The starting design is an 80-residue minibinder directed at a DUF402 domain-containing protein from an Acholeplasmataceae bacterium.

Target sequence: MKQLKIGSRLPIFAYKHNGELHRMWMSSIILKKQKNLIILGNLRTKVIEASGKNWMTKEPSITFFSSKYFFNIIAMIRKEGIYFYCNLSSPSVIDSEGLKYIDYDIDVRVLPDFSYQILDQNEYEYHKQILNYSDDIDKVINEHFKILINKIEEREVPFNHNYILKLLKQLKK

Starting binder: MSEELEEYLELLIRATFRLLAESDNPGFSAEAYFESFEGLIRDYFEEGELDEDEYDELMEFLQEMYEEAKRERRERRRRR

Modelled complex:
């Protein structure tokens, strides 16, 4: 309860389908909370990778987690402009430990001009076969991939530079 | 429009509980997802996006998927 207050910190746990921890952000800052969406920010956040390697974020980021979409969106604010890294994933959920989701490999990288690149689709297909994803999981991942692409092409929130810059101002306060 | 939303929510719920049953991730709570989806359905109903029959059907469906996922996780663990 208390940890969901604006300005509070919340760890983020990204898992793989086999239950392994893929990546962890140790303490992201809550910027906005709605019932189906939580927005977190990182200025200098420790990240722990599956390998045990850790690092500190240098560039600010704004992250969008949904309870109704099979993707999440990370806006990275860089010198060259705002990039979005969108991950196909389970819907996010929050429990006593923090925010959690399962990553499904496919990433969509959105450049500052809103052109986009689809990454790791072959890796998704490999893991689907090896881990034997059910038809339901595969169907929803593909359907929500299409939803994500449409949001990018239509410039729907959060794919708006001014919107991201407003959240950055809040994060830096 | 509400029929499309109901179908969307059913797939969302079914796929998520399938994923919980299949992944066997000890860090995830089926109860947390149940509560999350319960709130989502209620929000759509309060916003007028679902009628009473659709709300009742989705809540029943949610309970069914949740119980099924819990049973499957128990059974998988016993087979080890």

The binder's first helix lies along the target helix bearing Asp136, Val140 and His144. The loop that follows reaches the target strands around Tyr15 and Ile102, and the second helix runs past the target loops containing Pro91, Lys68 and Lys35. All structures and binding effects here are computed predictions, not experimental observations. Each step makes a mutation in the parent, meaning the best design up to that point, and is judged against it.

## Step 1: T16V

Binder Thr16, in the first helix, only grazes the target's Phe70 and Pro91. With valine in its place, predicted affinity decreases sharply, and the parent is kept.

Valine rests against Pro91, but the binder loses the contact of its Phe28 with target Val93 and the hydrogen bond from its Tyr44 to target Lys68. The two side chains are nearly the same size, so the threonine hydroxyl may help position the binder, although the contacts do not show how.

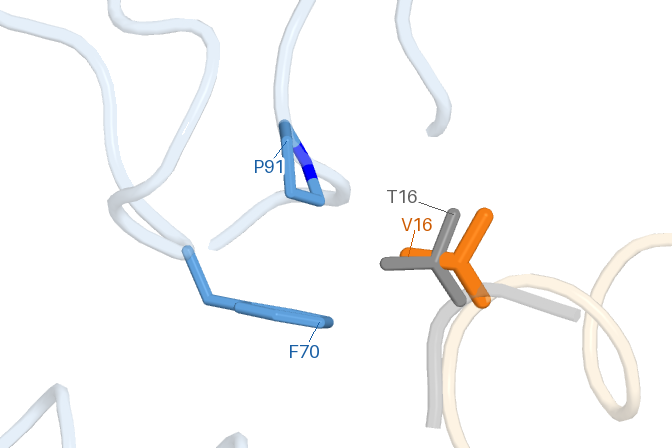
T16V beside target Phe70 and Pro91, with the old side chain in gray, the new one in orange and target residues in blue. These views use one predicted model apiece and draw its polar contacts as dashes; the text counts only contacts that most of the models share.

## Step 2: D43S

Asp43, in the binder's second helix, lies against target Lys35. The serine variant ranks about level with the parent and is not adopted.

Serine keeps the contact with Lys35. An acid beside a lysine can look important, but this charge apparently contributes little.

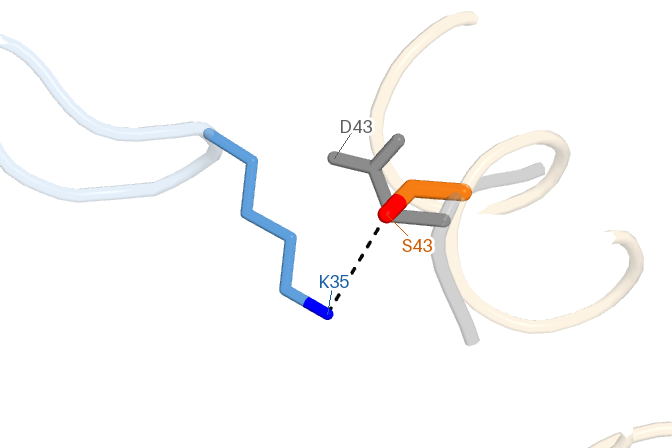
D43S next to target Lys35.

## Step 3: F28N

From the binder's loop, Phe28 covers a patch formed by the target's Tyr15, Val93, Lys100, Tyr101 and Ile102. Asparagine here is predicted to bind far more weakly and is discarded.

It merely brushes Tyr15, Lys100 and Ile102, and farther away binder Glu22 loses its hydrogen bond to the backbone of target Ser134. A small polar amide is probably a poor cover for this largely nonpolar surface.

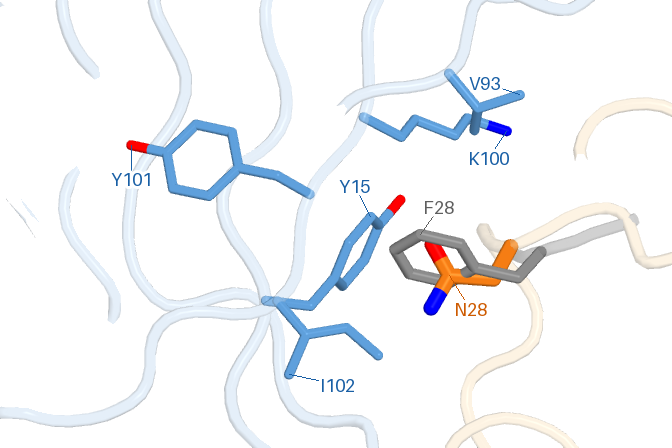
F28N with target Tyr15, Val93, Lys100, Tyr101 and Ile102.

## Step 4: Y44K

Tyr44, in the binder's second helix, hydrogen-bonds to target Lys68. The lysine variant ranks much lower, so tyrosine stays.

The hydrogen bond is gone, and the new positive charge sits close to that of Lys68. Both the lost bond and the repulsion are likely to contribute.

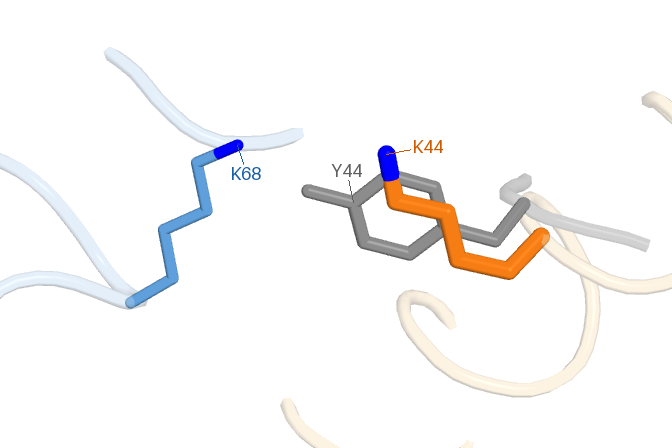
Y44K near target Lys68.

## Step 5: S36Y

Ser36, in the binder's second helix, makes only faint contact with target Ser67. Putting tyrosine there gives a design expected to be a much weaker binder, and it is dropped.

No reliable bound arrangement emerges, so its contacts cannot be described. The ring may simply be too large: a residue with little contact does not necessarily have spare room around it.

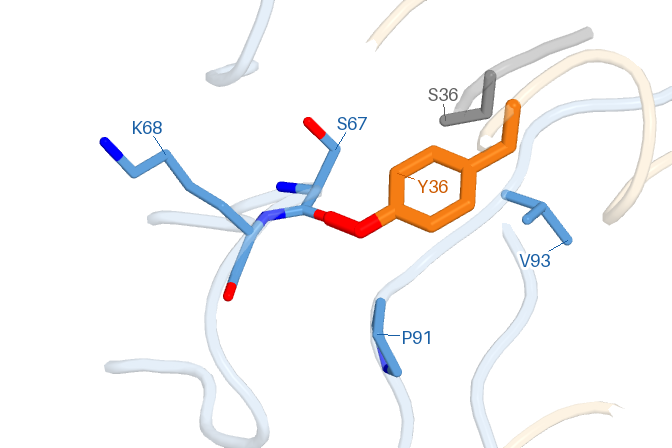
S36Y with target Ser67, Lys68, Pro91 and Val93.

## Step 6: L19F

Leu19, in the binder's first helix, nestles among the target's Ser90, Ile102, Tyr104 and Ile137. Phenylalanine brings a large decrease in predicted affinity, and leucine is retained.

The ring touches Ser90 and Ile102 but misses Tyr104 and Ile137. Binder Glu22 also leaves target Ser134 and bonds to target His17. Both side chains are hydrophobic, so shape is the likely problem, with the rigid ring disturbing the end of the helix.

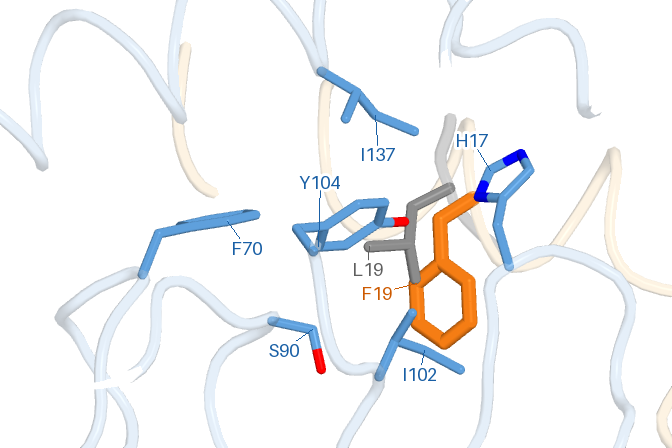
L19F among target His17, Phe70, Ser90, Ile102, Tyr104 and Ile137.

## Step 7: E22K

Near the end of the binder's first helix, Glu22 hydrogen-bonds to both the side chain and the backbone of target Ser134. The lysine variant is predicted to bind much more weakly and goes no further.

Its position on the target is too uncertain to interpret. A carboxylate can accept hydrogen bonds from a hydroxyl and a backbone NH, whereas lysine's charged tip can only donate, so the mutation plausibly removes an anchor.

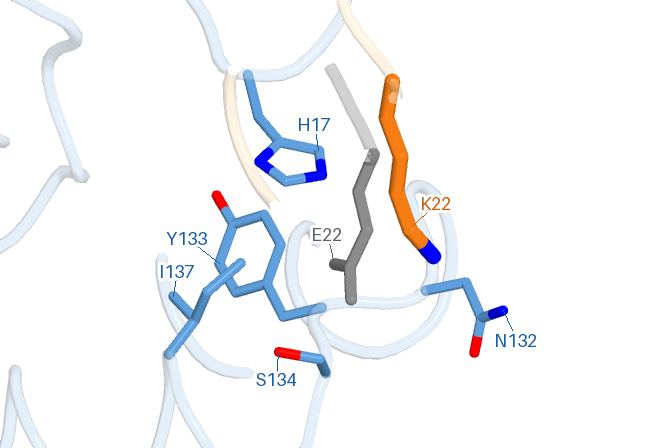
E22K with target His17, Asn132, Tyr133, Ser134 and Ile137.

## Step 8: F37Q

Phe37, in the binder's second helix, just skims target Ser67. With glutamine, the design ranks lower, and the parent stands.

Glutamine touches Ser67 just as lightly, so the contacts do not explain the drop. The aromatic ring may support neighboring binder side chains.

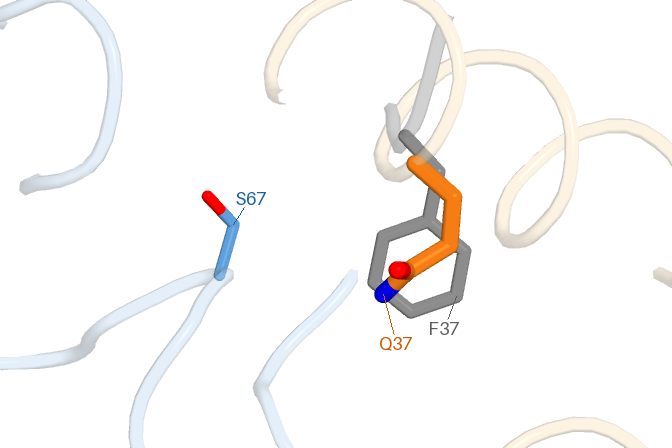
F37Q beside target Ser67.

## Step 9: R14E

Arg14, in the binder's first helix, rests against target Asp136. Predicted affinity decreases when it becomes glutamate, so arginine remains.

The mutation places a negative charge beside the aspartate. Repulsion in place of a complementary charge is the simplest explanation.

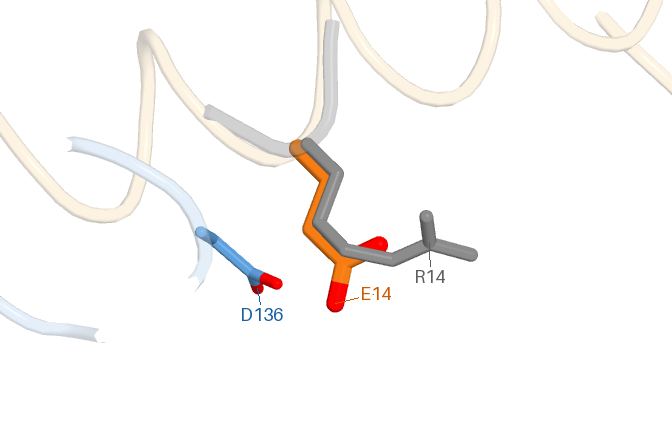
R14E next to target Asp136.

## Step 10: Y8A

Tyr8, early in the binder's first helix, leans on target His144 and hydrogen-bonds to the backbone of target Lys68. The alanine variant is expected to be a weaker binder and is set aside.

Alanine makes no lasting contact with the target, and binder Glu22 loses its bond to the backbone of target Ser134. The long tyrosine probably helps seat the whole helix.

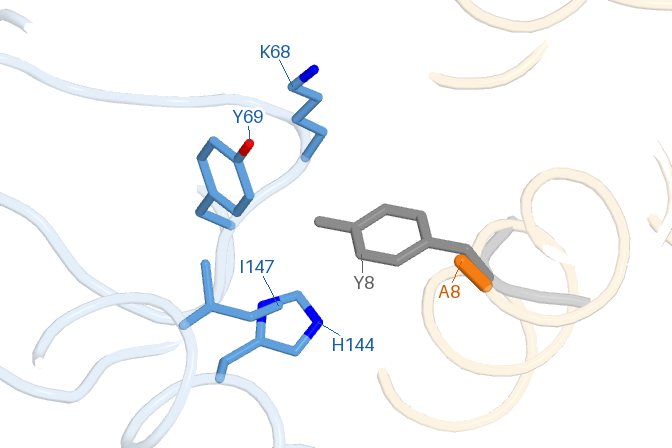
Y8A with target Lys68, Tyr69, His144 and Ile147.

## Step 11: F37S

Binder Phe37, with its light touch on target Ser67, now becomes serine. This design ranks lower than the parent and is not kept.

Serine has no persistent target contact. The binder's Leu12 also loses target Phe70, and its Tyr33 no longer lies against target Pro91. These changes fit the idea that bulk at position 37 braces the surrounding interface.

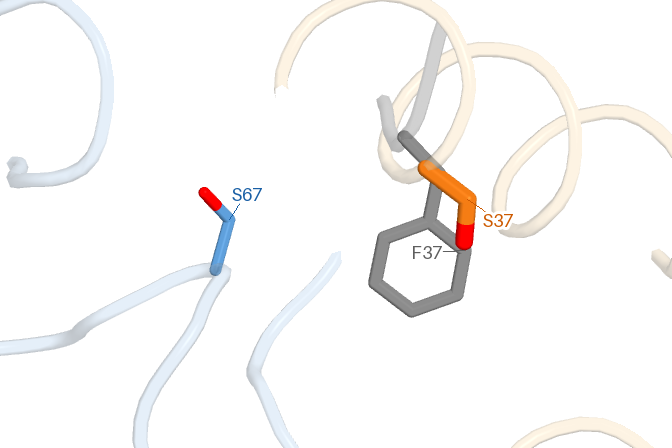
F37S near target Ser67.

## Step 12: F28L

Binder Phe28, which spans the target's Tyr15, Val93, Lys100, Tyr101 and Ile102, is changed to leucine. Predicted affinity increases, and this design becomes the parent.

Leucine holds on to Tyr15, Lys100 and Ile102 while giving up Val93 and Tyr101, so the gain does not come from wider contact. Taken with the asparagine result, it suggests that the patch favors a hydrophobic side chain and that leucine fits more comfortably than a ring.

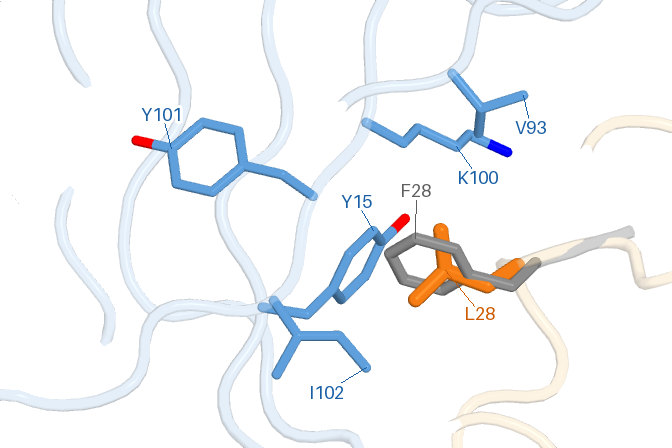
F28L against target Tyr15, Val93, Lys100, Tyr101 and Ile102.

## Step 13: F37W

In the parent carrying F28L, binder Phe37 still only grazes target Ser67. With tryptophan there, the design is predicted to bind more tightly, and both mutations are carried forward.

Tryptophan lies against target Lys68. Binder Leu12 gains contact with target Val140 and His144, and binder Tyr8 moves its hydrogen bond from the Lys68 backbone to His144, while binder Leu19 loses target Ile102. The larger ring probably fills space that phenylalanine leaves open, consistent with the poorer results for glutamine and serine.

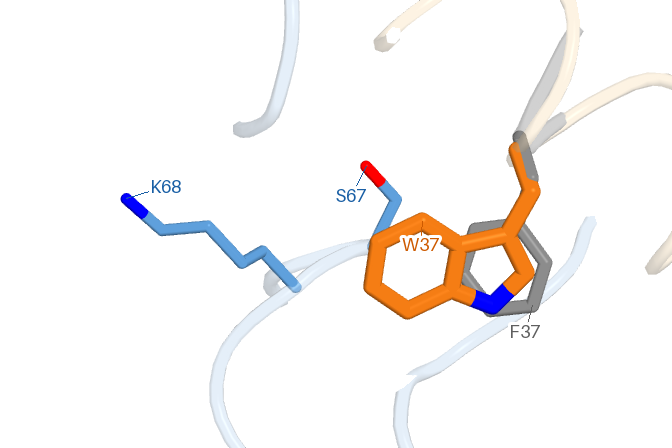
F37W with target Ser67 and Lys68.

## Step 14: L28E

In the current parent, binder Leu28 sits on the target's Lys100 and Ile102. The glutamate variant is expected to be a weaker binder, so leucine stays.

Glutamate hydrogen-bonds to target Ser96 but comes close to the like charge of target Asp95. The binder's Asp24 and Asn25 also lose hydrogen bonds to the target backbone at Lys16, His17 and Gly19. Repulsion and the loss of hydrophobic contact probably unsettle the loop.

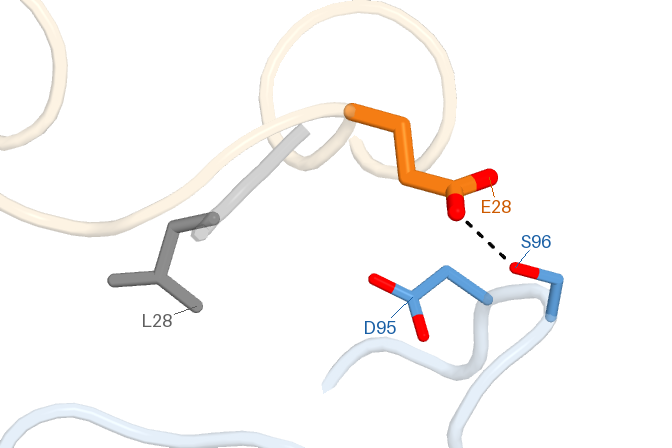
L28E near target Asp95 and Ser96, with the old binder superimposed on the new pose.

## Step 15: R14E

Binder Arg14, still against target Asp136, is changed to glutamate in the F28L/F37W parent. The variant ranks lower and is dropped.

Glutamate again sits near the negative charge of Asp136. Binder Arg18 now forms a salt bridge with that aspartate but loses target Ile137, and the new pairing is evidently not enough. Seeing the same result in both parents strengthens the case for repulsion.

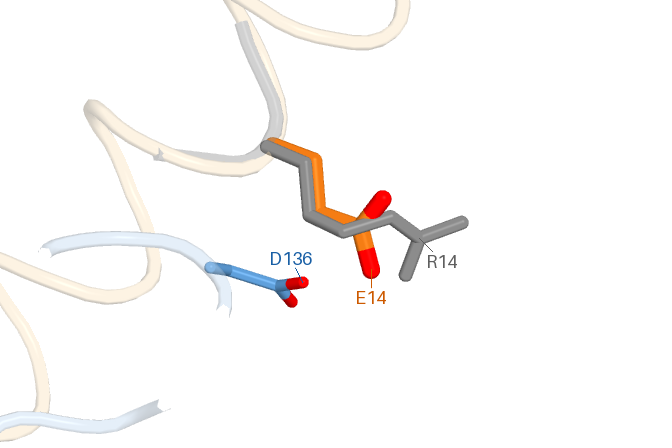
R14E beside target Asp136.

## Step 16: L40M

Leu40, in the binder's second helix, contacts the target's Lys35 and Lys68. Methionine leaves predicted affinity essentially unchanged, and the parent is retained.

It keeps Lys68 and trades Lys35 for target Asn36 and Ser67. This surface seems to accept either nonpolar side chain about equally.

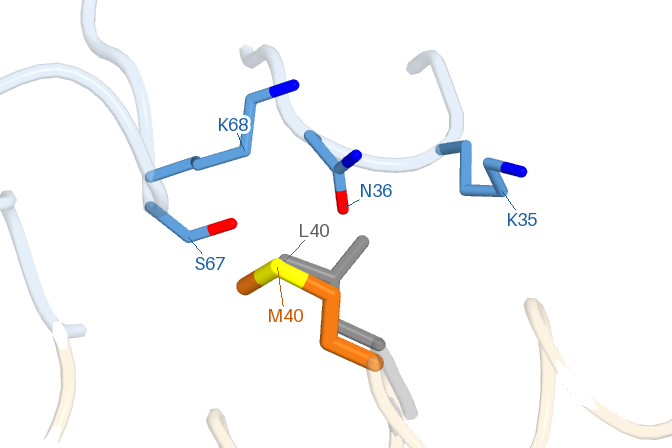
L40M among target Lys35, Asn36, Ser67 and Lys68.

## Step 17: S23V

Ser23, in the binder's loop, touches target His17. The valine variant ranks about the same and does not replace the parent.

Valine keeps His17 and also reaches target Ile102. Around it, hydrogen bonds are reshuffled: binder Asp24 loses its backbone pairing with target His17 and Gly19, while binder Glu22 gains a bond to His17. The gains and losses may cancel.

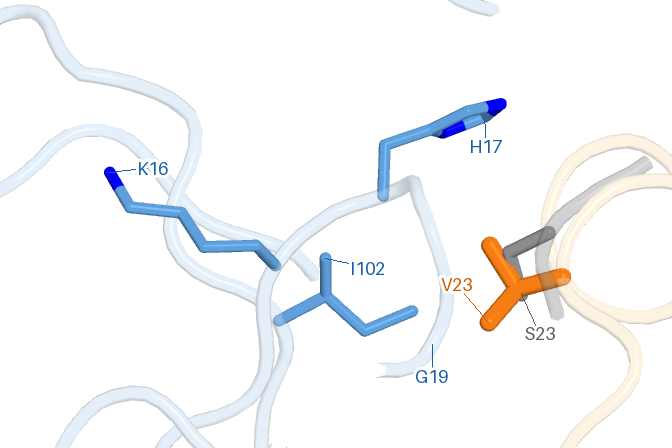
S23V with target Lys16, His17, Gly19 and Ile102.

## Step 18: M65R

Met65, in the binder's third helix, has no sustained contact with the target. Arginine makes no appreciable difference to predicted affinity and is not taken up.

It too stays clear of the target, which probably explains the indifference.

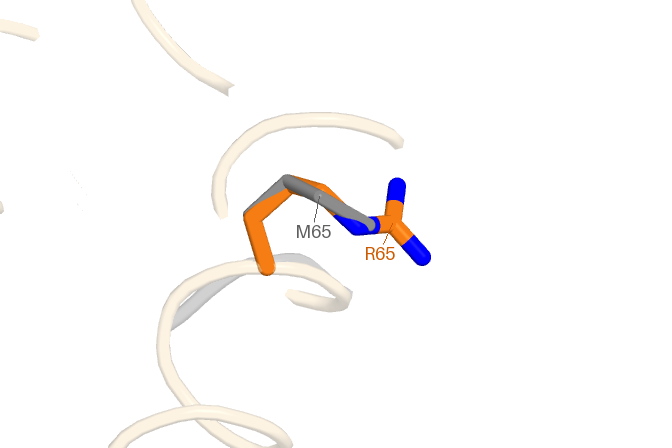
M65R, with no target residue near enough to be shown.

## The final design

The best design overall carries F28L/F37W. It ranks far higher than the starting design, and its interface is predicted with confidence.

Final binder: MSEELEEYLELLIRATFRLLAESDNPGLSAEAYFESWEGLIRDYFEEGELDEDEYDELMEFLQEMYEEAKRERRERRRRR

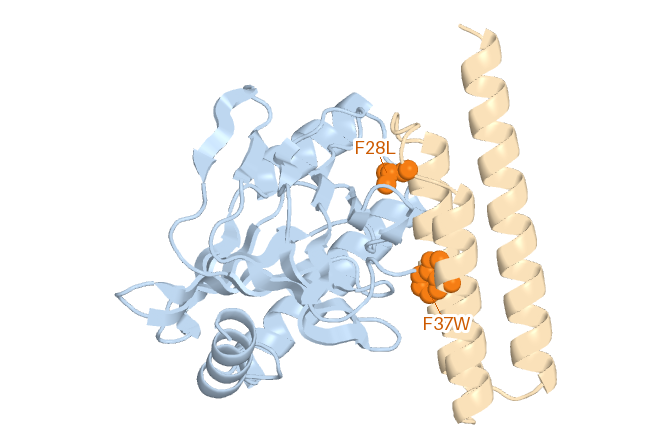
The final complex, with the target in pale blue, the binder in pale orange and the side chains that differ from the start as orange spheres.

## What this target wants from a binder

Along the binder's first helix, the predictions favor Tyr8 reaching target His144, Arg14 beside target Asp136, Leu19 fitted against target Tyr104 and Ile137, and Glu22 accepting hydrogen bonds from target Ser134. Threonine is preferred to valine at binder position 16, for unclear reasons.

In the loop, they favor a moderately sized hydrophobic side chain at position 28, with leucine the best tried on target Lys100 and Ile102. In the second helix, they favor a large aromatic at 37, especially tryptophan, and Tyr44 as a hydrogen-bond partner, both engaging target Lys68. Binder Leu12, Asp24, Asn25 and Tyr33 also make substantial modelled contacts, but their importance is untested.

The predictions argue against like charges facing target Asp136, Asp95 or Lys68. In the binder, they also disfavor lysine at 22, polar replacements at 28 or 37, trimming Tyr8 to alanine, and bulky rings at 19 or 36. Binder positions 23, 40, 43 and 65 tolerate the substitutions tried, with no clear predicted gain.